Mutational analysis of a minibinder against a Rotaria FBD domain-containing protein

The target is an FBD domain-containing protein from Rotaria.

Target sequence: MNIGLQDVTSIVNYVCDSRAACSIFSLPFQFDYLKDLGNKFPNIVFSYVTYLHVKDNDPFRHEFFVRIVQSFPLLKYLQIYNVRSSLPVDAMTFSSDNCQLYSTIEYPHLTTLDLSCAHREYVEQFLNETKTYMPCLTELLVVLSDLIIVTKNFTRNETLRNCAKVKTLFNLPPRLHVEGLCDYFPSLYK

Starting minibinder sequence: MFSLFFDDKGKLKAKGKTKKPIDEELIKKFAKFVQEKFGDKFSNFQLRMTVERIGDINYFEFEFE

Computed backbone of the complex, before any changes:
């Protein structure tokens, strides 16, 4: 009797008043992509996933991204859809949890980060080198006004390291002349 | 309990309805149903279930990816 030959699990993607969605999938998970992953997902390693799209109405906190790097060791492409802010004021309010203060989250294979549909606080989370390190990042999708704010008009040192290898920024105006842009993005258009 | 059909693109879909609340137990039941019904056809699958509540009835639909 072949019990467990095709284990199945599920993720609740979202629940609201009159609507819900969930994903149901077989184990071991053999797709190289996973879409609409929310805050709650099973404690398993998705060994083949290189493309991940995360989406939730609830904010993704630093702890969520710790779990992401543990569960998706070969992640190359990350897209975040979460425009709702639960914390209105300071991007630093996500870092008030003391248990998270000492760990920088490293994405060793991440080449593409899409924050174009993400709240500005995620731009802070990913560009701030004390929170995140992305040594292979080459493509960044971000709203320009959010980028300007988080980098303090391209003068902030804490957000410099993660931009070093970026070759492609999307949605830049033509002939953008901002002092320090080339310092932040020395590989741009190469 | 579930109606199976192909949409206008030829993709297999399933629809159903229930008065039961949508919770993890109901989702597990659907997952077991999918495994039993389609397991030998789809040894590696992922699908998305969506639910819309209208009155007392939860209408749900499965889409295979």
């Amino acid at each position: 009797m072949n019990i467990g030959l095709q284990d199945v699990t599920s993720i609740v993607n979202y629940v609201c008043d009159s609507r819900a969605a969930c994903s149901i999938f077989s184990l071991p998970f053999q797709f190289d992509y996973l879409k609409d992953l929310g805050n709650k997902f099973p404690n398993i390693v998705f060994s083949y996933v290189t493309y991940l799209h995360v989406k939730d109405n609830d904010p993704f906190r630093h702890e969520f991204f710790v779990r992401i790097v543990q569960s998706f060791p070969l992640l190359k492409y990350l897209q975040i859809y979460n425009v709702r802010s639960s914390l209105p004021v300071d991007a630093m309010t996500f870092s008030s949890d003391n248990c998270q203060l000492y760990s920088t989250i490293e994405y060793p294979h991440l080449t593409t980060l899409d924050l174009s549909c993400a709240h500005r606080e995620y731009v802070e989370q990913f560009l701030n080198e004390t929170k995140t390190y992305m040594p292979c990042l080459t493509e960044l999708l971000v709203v320009l006004s959010d980028l300007i704010i988080v980098t303090k008009n391209f003068t902030r040192n804490e957000t410099l390291r993660n931009c070093a290898k970026v070759k492609t920024l999307f949605n830049l105006p033509p002939r953008l002349h901002v002092e320090g842009l080339c310092d932040y993005f020395p590989s741009l258009y190469k | 309990m579930f109606s199976l059909f192909f949409d206008d693109k030829g993709k297999l879909k399933a629809k159903g309805k229930t008065k039961k609340p949508i919770d993890e137990e109901l989702i597990k039941k659907f997952a077991k149903f999918v495994q039993e019904k389609f397991g030998d056809k789809f040894s590696n699958f992922q699908l998305r279930m969506t639910v819309e509540r209208i009155g007392d009835i939860n209408y749900f639909e499965f889409e295979f990816e």

All structures and binding outcomes described here are computed predictions rather than measurements.

The first variant, Q35H with S43N, ranks level with the starting design, which remains the incumbent. In the binder's helix, His35 still rests against target Val8 but loses glutamine's hydrogen bond to target Gln6, as loop position 43 loses its own backbone bond to Gln6. Neither bond appears essential.

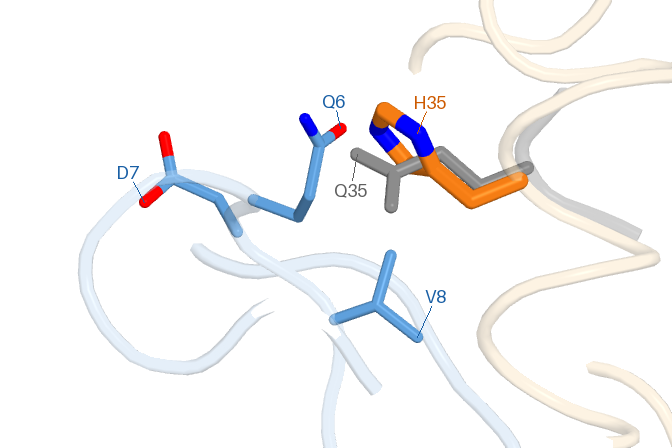
Q35H beside target Gln6 and Val8, with the old side chain gray, the new one orange and target residues blue. Dashes in these pictures mark polar contacts in a single prediction; the text goes by what most predictions agree on, which may be fewer bonds.

Combining A31G, Q35M and L47P has a strongly negative predicted effect, leaving no reliable binding pose. Binder Leu47 had paired its strand backbone with target Ile24. Proline lacks the amide hydrogen used in such pairing, and glycine can destabilize the helix, so either could be responsible.

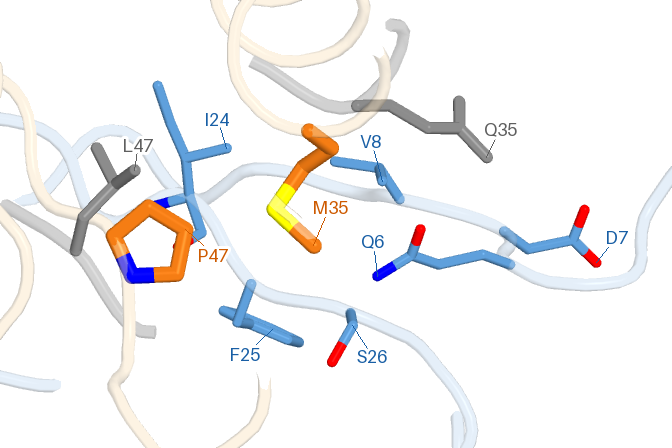
Q35M and L47P, superimposed on the earlier pose, near target Val8 and Ile24.

S43Q, Q46W and L47F together leave the ranking essentially unchanged. On the binder's strand, Trp46 keeps glutamine's contacts with target Phe25, Phe29 and Phe31, reaches Tyr33 and Leu34, and hydrogen-bonds to Ser23. Binder Phe47 preserves the strand pairing, while Gln43 loses the bond to target Gln6. The added contacts bring no net gain.

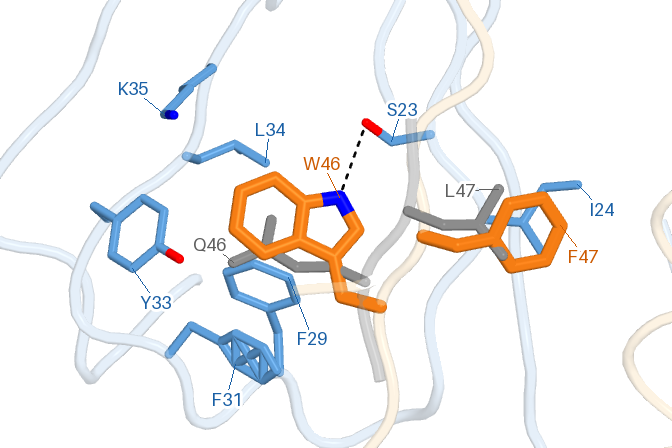
Q46W and L47F among target Ile24, Phe29, Phe31 and Tyr33.

The variant carrying L47Y, V51Y and R53L ranks worse and cannot be placed with confidence. The original residues form backbone bonds with target Ile24, Ala20 and Ser18, respectively. Bulky tyrosines may crowd this strand pairing, although no single mutation can be blamed.

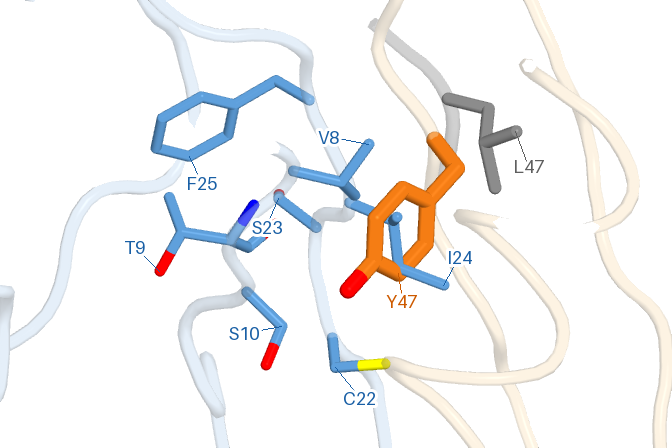
L47Y, overlaid on the earlier pose, near target Val8, Cys22 and Ile24.

For Q35A, S43E and Q46N, the predicted effect is neutral. The bonds from positions 35 and 43 to target Gln6 disappear again, but binder Asn46 still meets the target's phenylalanine cluster. New contacts from helix residues Glu24 and Lys28 to target Val12 may offset the losses.

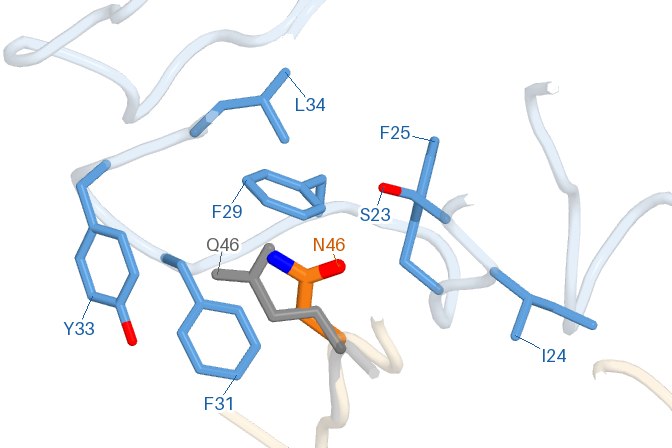
Q46N facing target Phe25, Phe29 and Phe31.

With L47Q and V51A, the design ranks worse and its pose becomes uncertain. Binder Leu47 and Val51 had lain against target Ile24 and Ala20. Making one polar and shortening the other probably weakens the hydrophobic packing beside the paired strands.

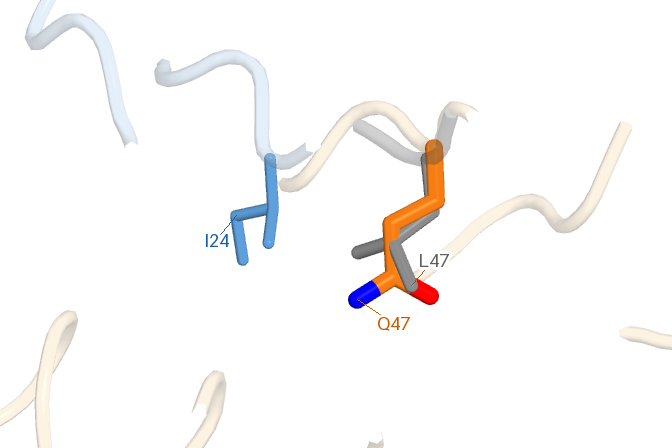
L47Q next to target Ile24.

The predicted effect of I27Y, Q46V and R48L is negative, and no dependable complex emerges. In the incumbent, helix residue Ile27 sits against target Val12 and Cys22, Gln46 meets the phenylalanine cluster, and Arg48 forms a salt bridge with target Asp36. Tyrosine may be too large at 27, but the three changes cannot be separated.

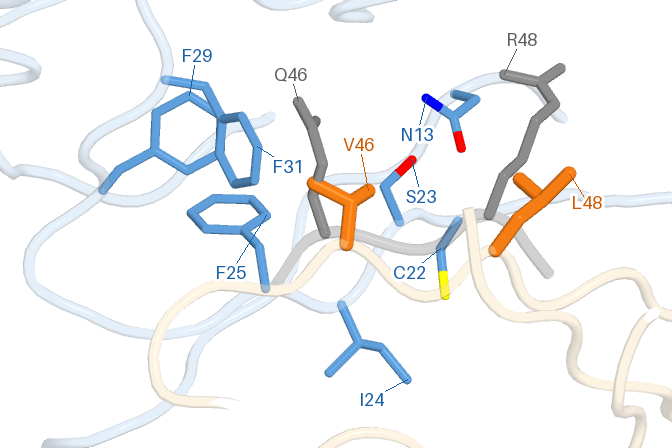
Q46V and R48L near target Ser23, Phe25 and Phe31.

Q46E, R48M and F62D rank far worse, without a credible pose. The variant puts a charge beside the target's aromatic cluster and removes the arginine that pairs with target Asp36. Binder Phe62, on the next strand, only grazes target Ile24, so aspartate there may chiefly harm the binder's own fold.

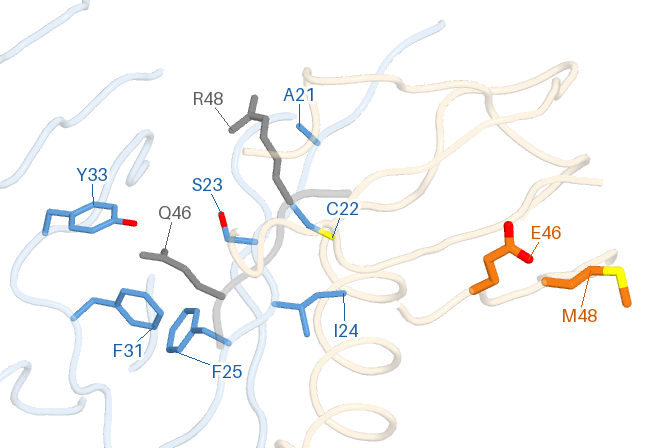
Q46E and R48M, placed on the earlier pose, near target Ser23, Phe25 and Tyr33.

A large negative predicted effect follows from S43E, F45P and E52Y, and the binding pose is unresolved. Binder Phe45 had contacted target Val8, Ile24 and Phe25 while its backbone bonded to Ser26, whereas Glu52 only brushed target Ser18 and Arg19. Proline would remove both the aromatic ring and a backbone donor, though its share of the decline is unknown.

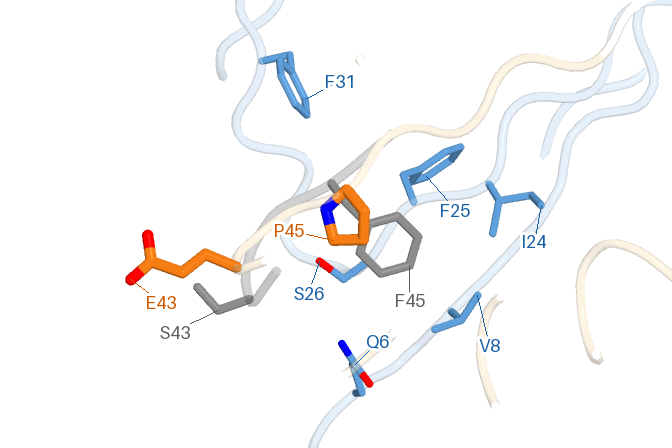
F45P and S43E near target Gln6, Val8 and Ser26.

G39Y with F45E ranks about the same as the incumbent. Binder Glu45 gives up phenylalanine's packing and its bonds to target Ser26, and Tyr39, in the helix, makes no lasting target contact. The contacts do not explain why such losses are tolerated.

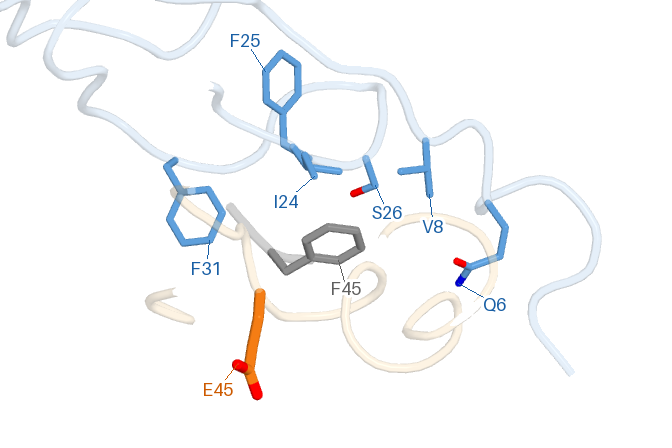
F45E beside target Ile24, Ser26 and Phe31.

The variant with T18S and Q46F ranks far better and becomes the incumbent. Binder Phe46 extends glutamine's contacts with target Phe25, Phe29 and Phe31 to Tyr33 and Leu34, plausibly because an aromatic ring suits this hydrophobic patch. Yet Trp46 reached the same residues without a gain, so these contacts alone are an incomplete explanation. Binder loop position 18 has no stable target contact before or after, but nearby Ile22 now meets target Ser18 and Arg19, so T18S may contribute indirectly. Both mutations are carried forward.

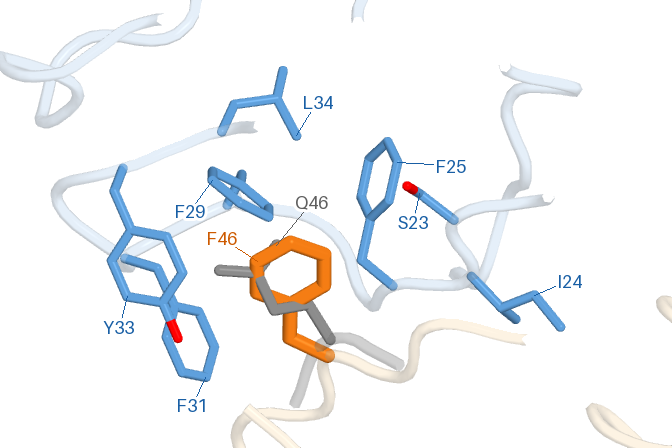
Q46F among target Phe25, Phe29, Phe31, Tyr33 and Leu34.

Against this incumbent, K17L, F45P and R48S have a strongly negative predicted effect. Binder Pro45 loses the bonds to target Ser26 and most of its packing, Ser48 loses the salt bridge to target Asp36, and position 17 stays out of contact. Weakening the strand at two points at once may account for the decline.

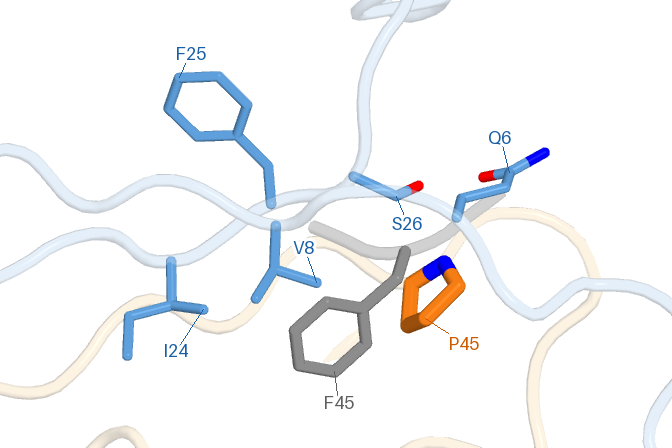
F45P near target Val8, Ile24, Phe25 and Ser26.

Introducing A31W and E52Y makes the design rank far worse. Helix residue Ala31 had fitted against target Ile24; tryptophan instead meets target Ile3 and Val8, and the binder shifts, suggesting insufficient room. Binder Tyr52 still touches target Arg19 but cannot keep the salt bridge that glutamate makes in the incumbent.

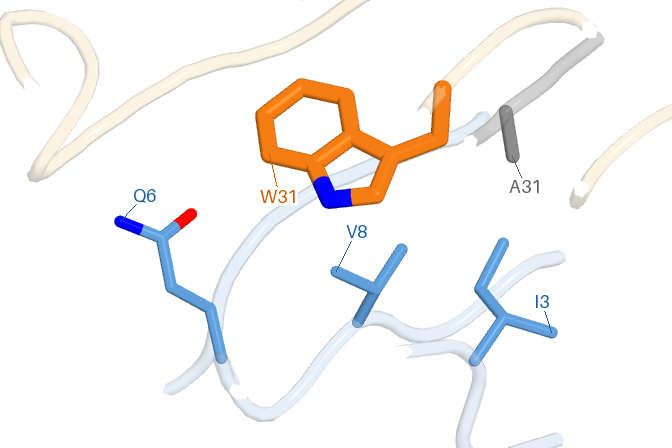
A31W near target Ile3, Gln6 and Val8, with the old binder superimposed on the new pose.

Q35Y paired with F45P produces no appreciable change in rank. Binder Pro45 again loses the bonds to target Ser26, while Tyr35 keeps its predecessor's contacts with target Val8 and Ile24 and adds Phe25. These are the residues Phe45 had covered, so a ring supplied from the helix may compensate. Proline at 45 is evidently not always damaging.

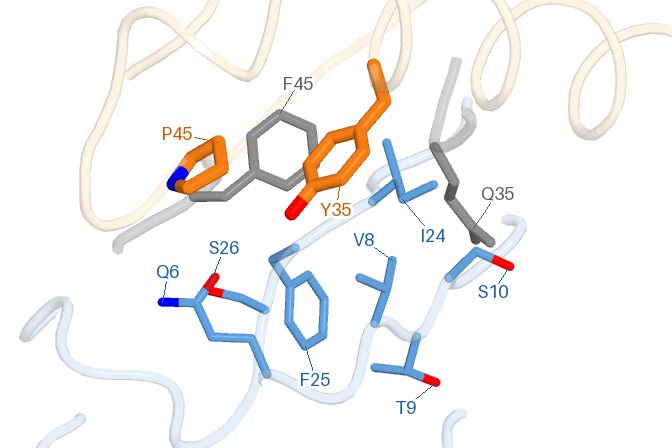
F45P and Q35Y beside target Val8, Ile24 and Phe25.

The predicted effect of F42I, R48E and E65Q is positive, and all three are retained. Binder Glu48 exchanges the salt bridge with target Asp36 for a hydrogen bond and packing with Ser23. It may also relieve repulsion, since Arg48 approached target Lys35 in some earlier variants. Loop residues Ile42 and Gln65 preserve bonds to target Gln6 and Tyr33, respectively. Elsewhere, binder Pro21 and Ile22 settle against target Asp17, with Ile22 adding a backbone bond. No one mutation can be credited.

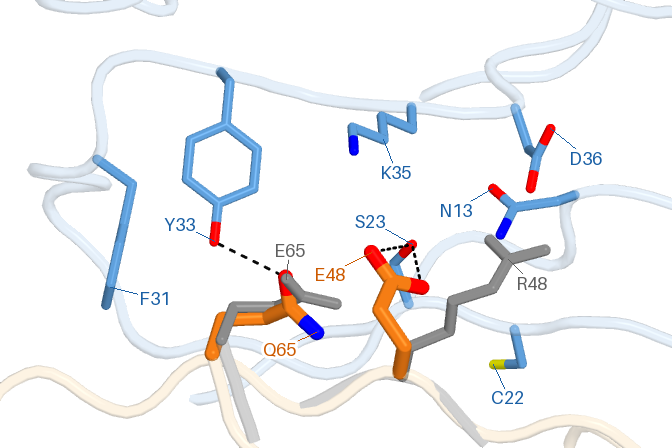
R48E and E65Q near target Ser23, Tyr33, Lys35 and Asp36.

This variant is the best overall. It carries T18S, F42I, Q46F, R48E and E65Q, ranks far better than the starting design, and has a confidently predicted interface.

Final sequence: MFSLFFDDKGKLKAKGKSKKPIDEELIKKFAKFVQEKFGDKISNFFLEMTVERIGDINYFEFEFQ

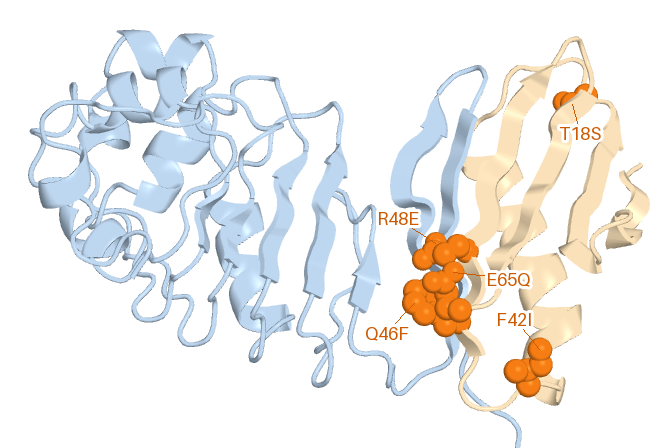
The final complex, with the target pale blue, the binder pale orange and side chains that differ from the start shown as orange spheres.

The predictions favor a binder strand whose positions 45, 47, 49, 51 and 53 pair with the target backbone from Ser26 to Ser18, with hydrophobic side chains such as Leu47, Met49 and Val51. The best combination places phenylalanine at 46 against the target's aromatic patch, glutamate at 48 beside target Ser23, and isoleucine at 22 along the target's Asp17 loop. In the helix, it keeps Ile27 against target Val12 and a small residue at 31 against Ile24.

Binder positions 35 and 43 appear permissive, and replacing Phe45 is tolerated only in some combinations. Changes to avoid, although each was tested only alongside others, include proline, glutamine or tyrosine at 47, alanine or tyrosine at 51, large aromatics at 27, 31 or 52, and acidic residues at 46 or 62.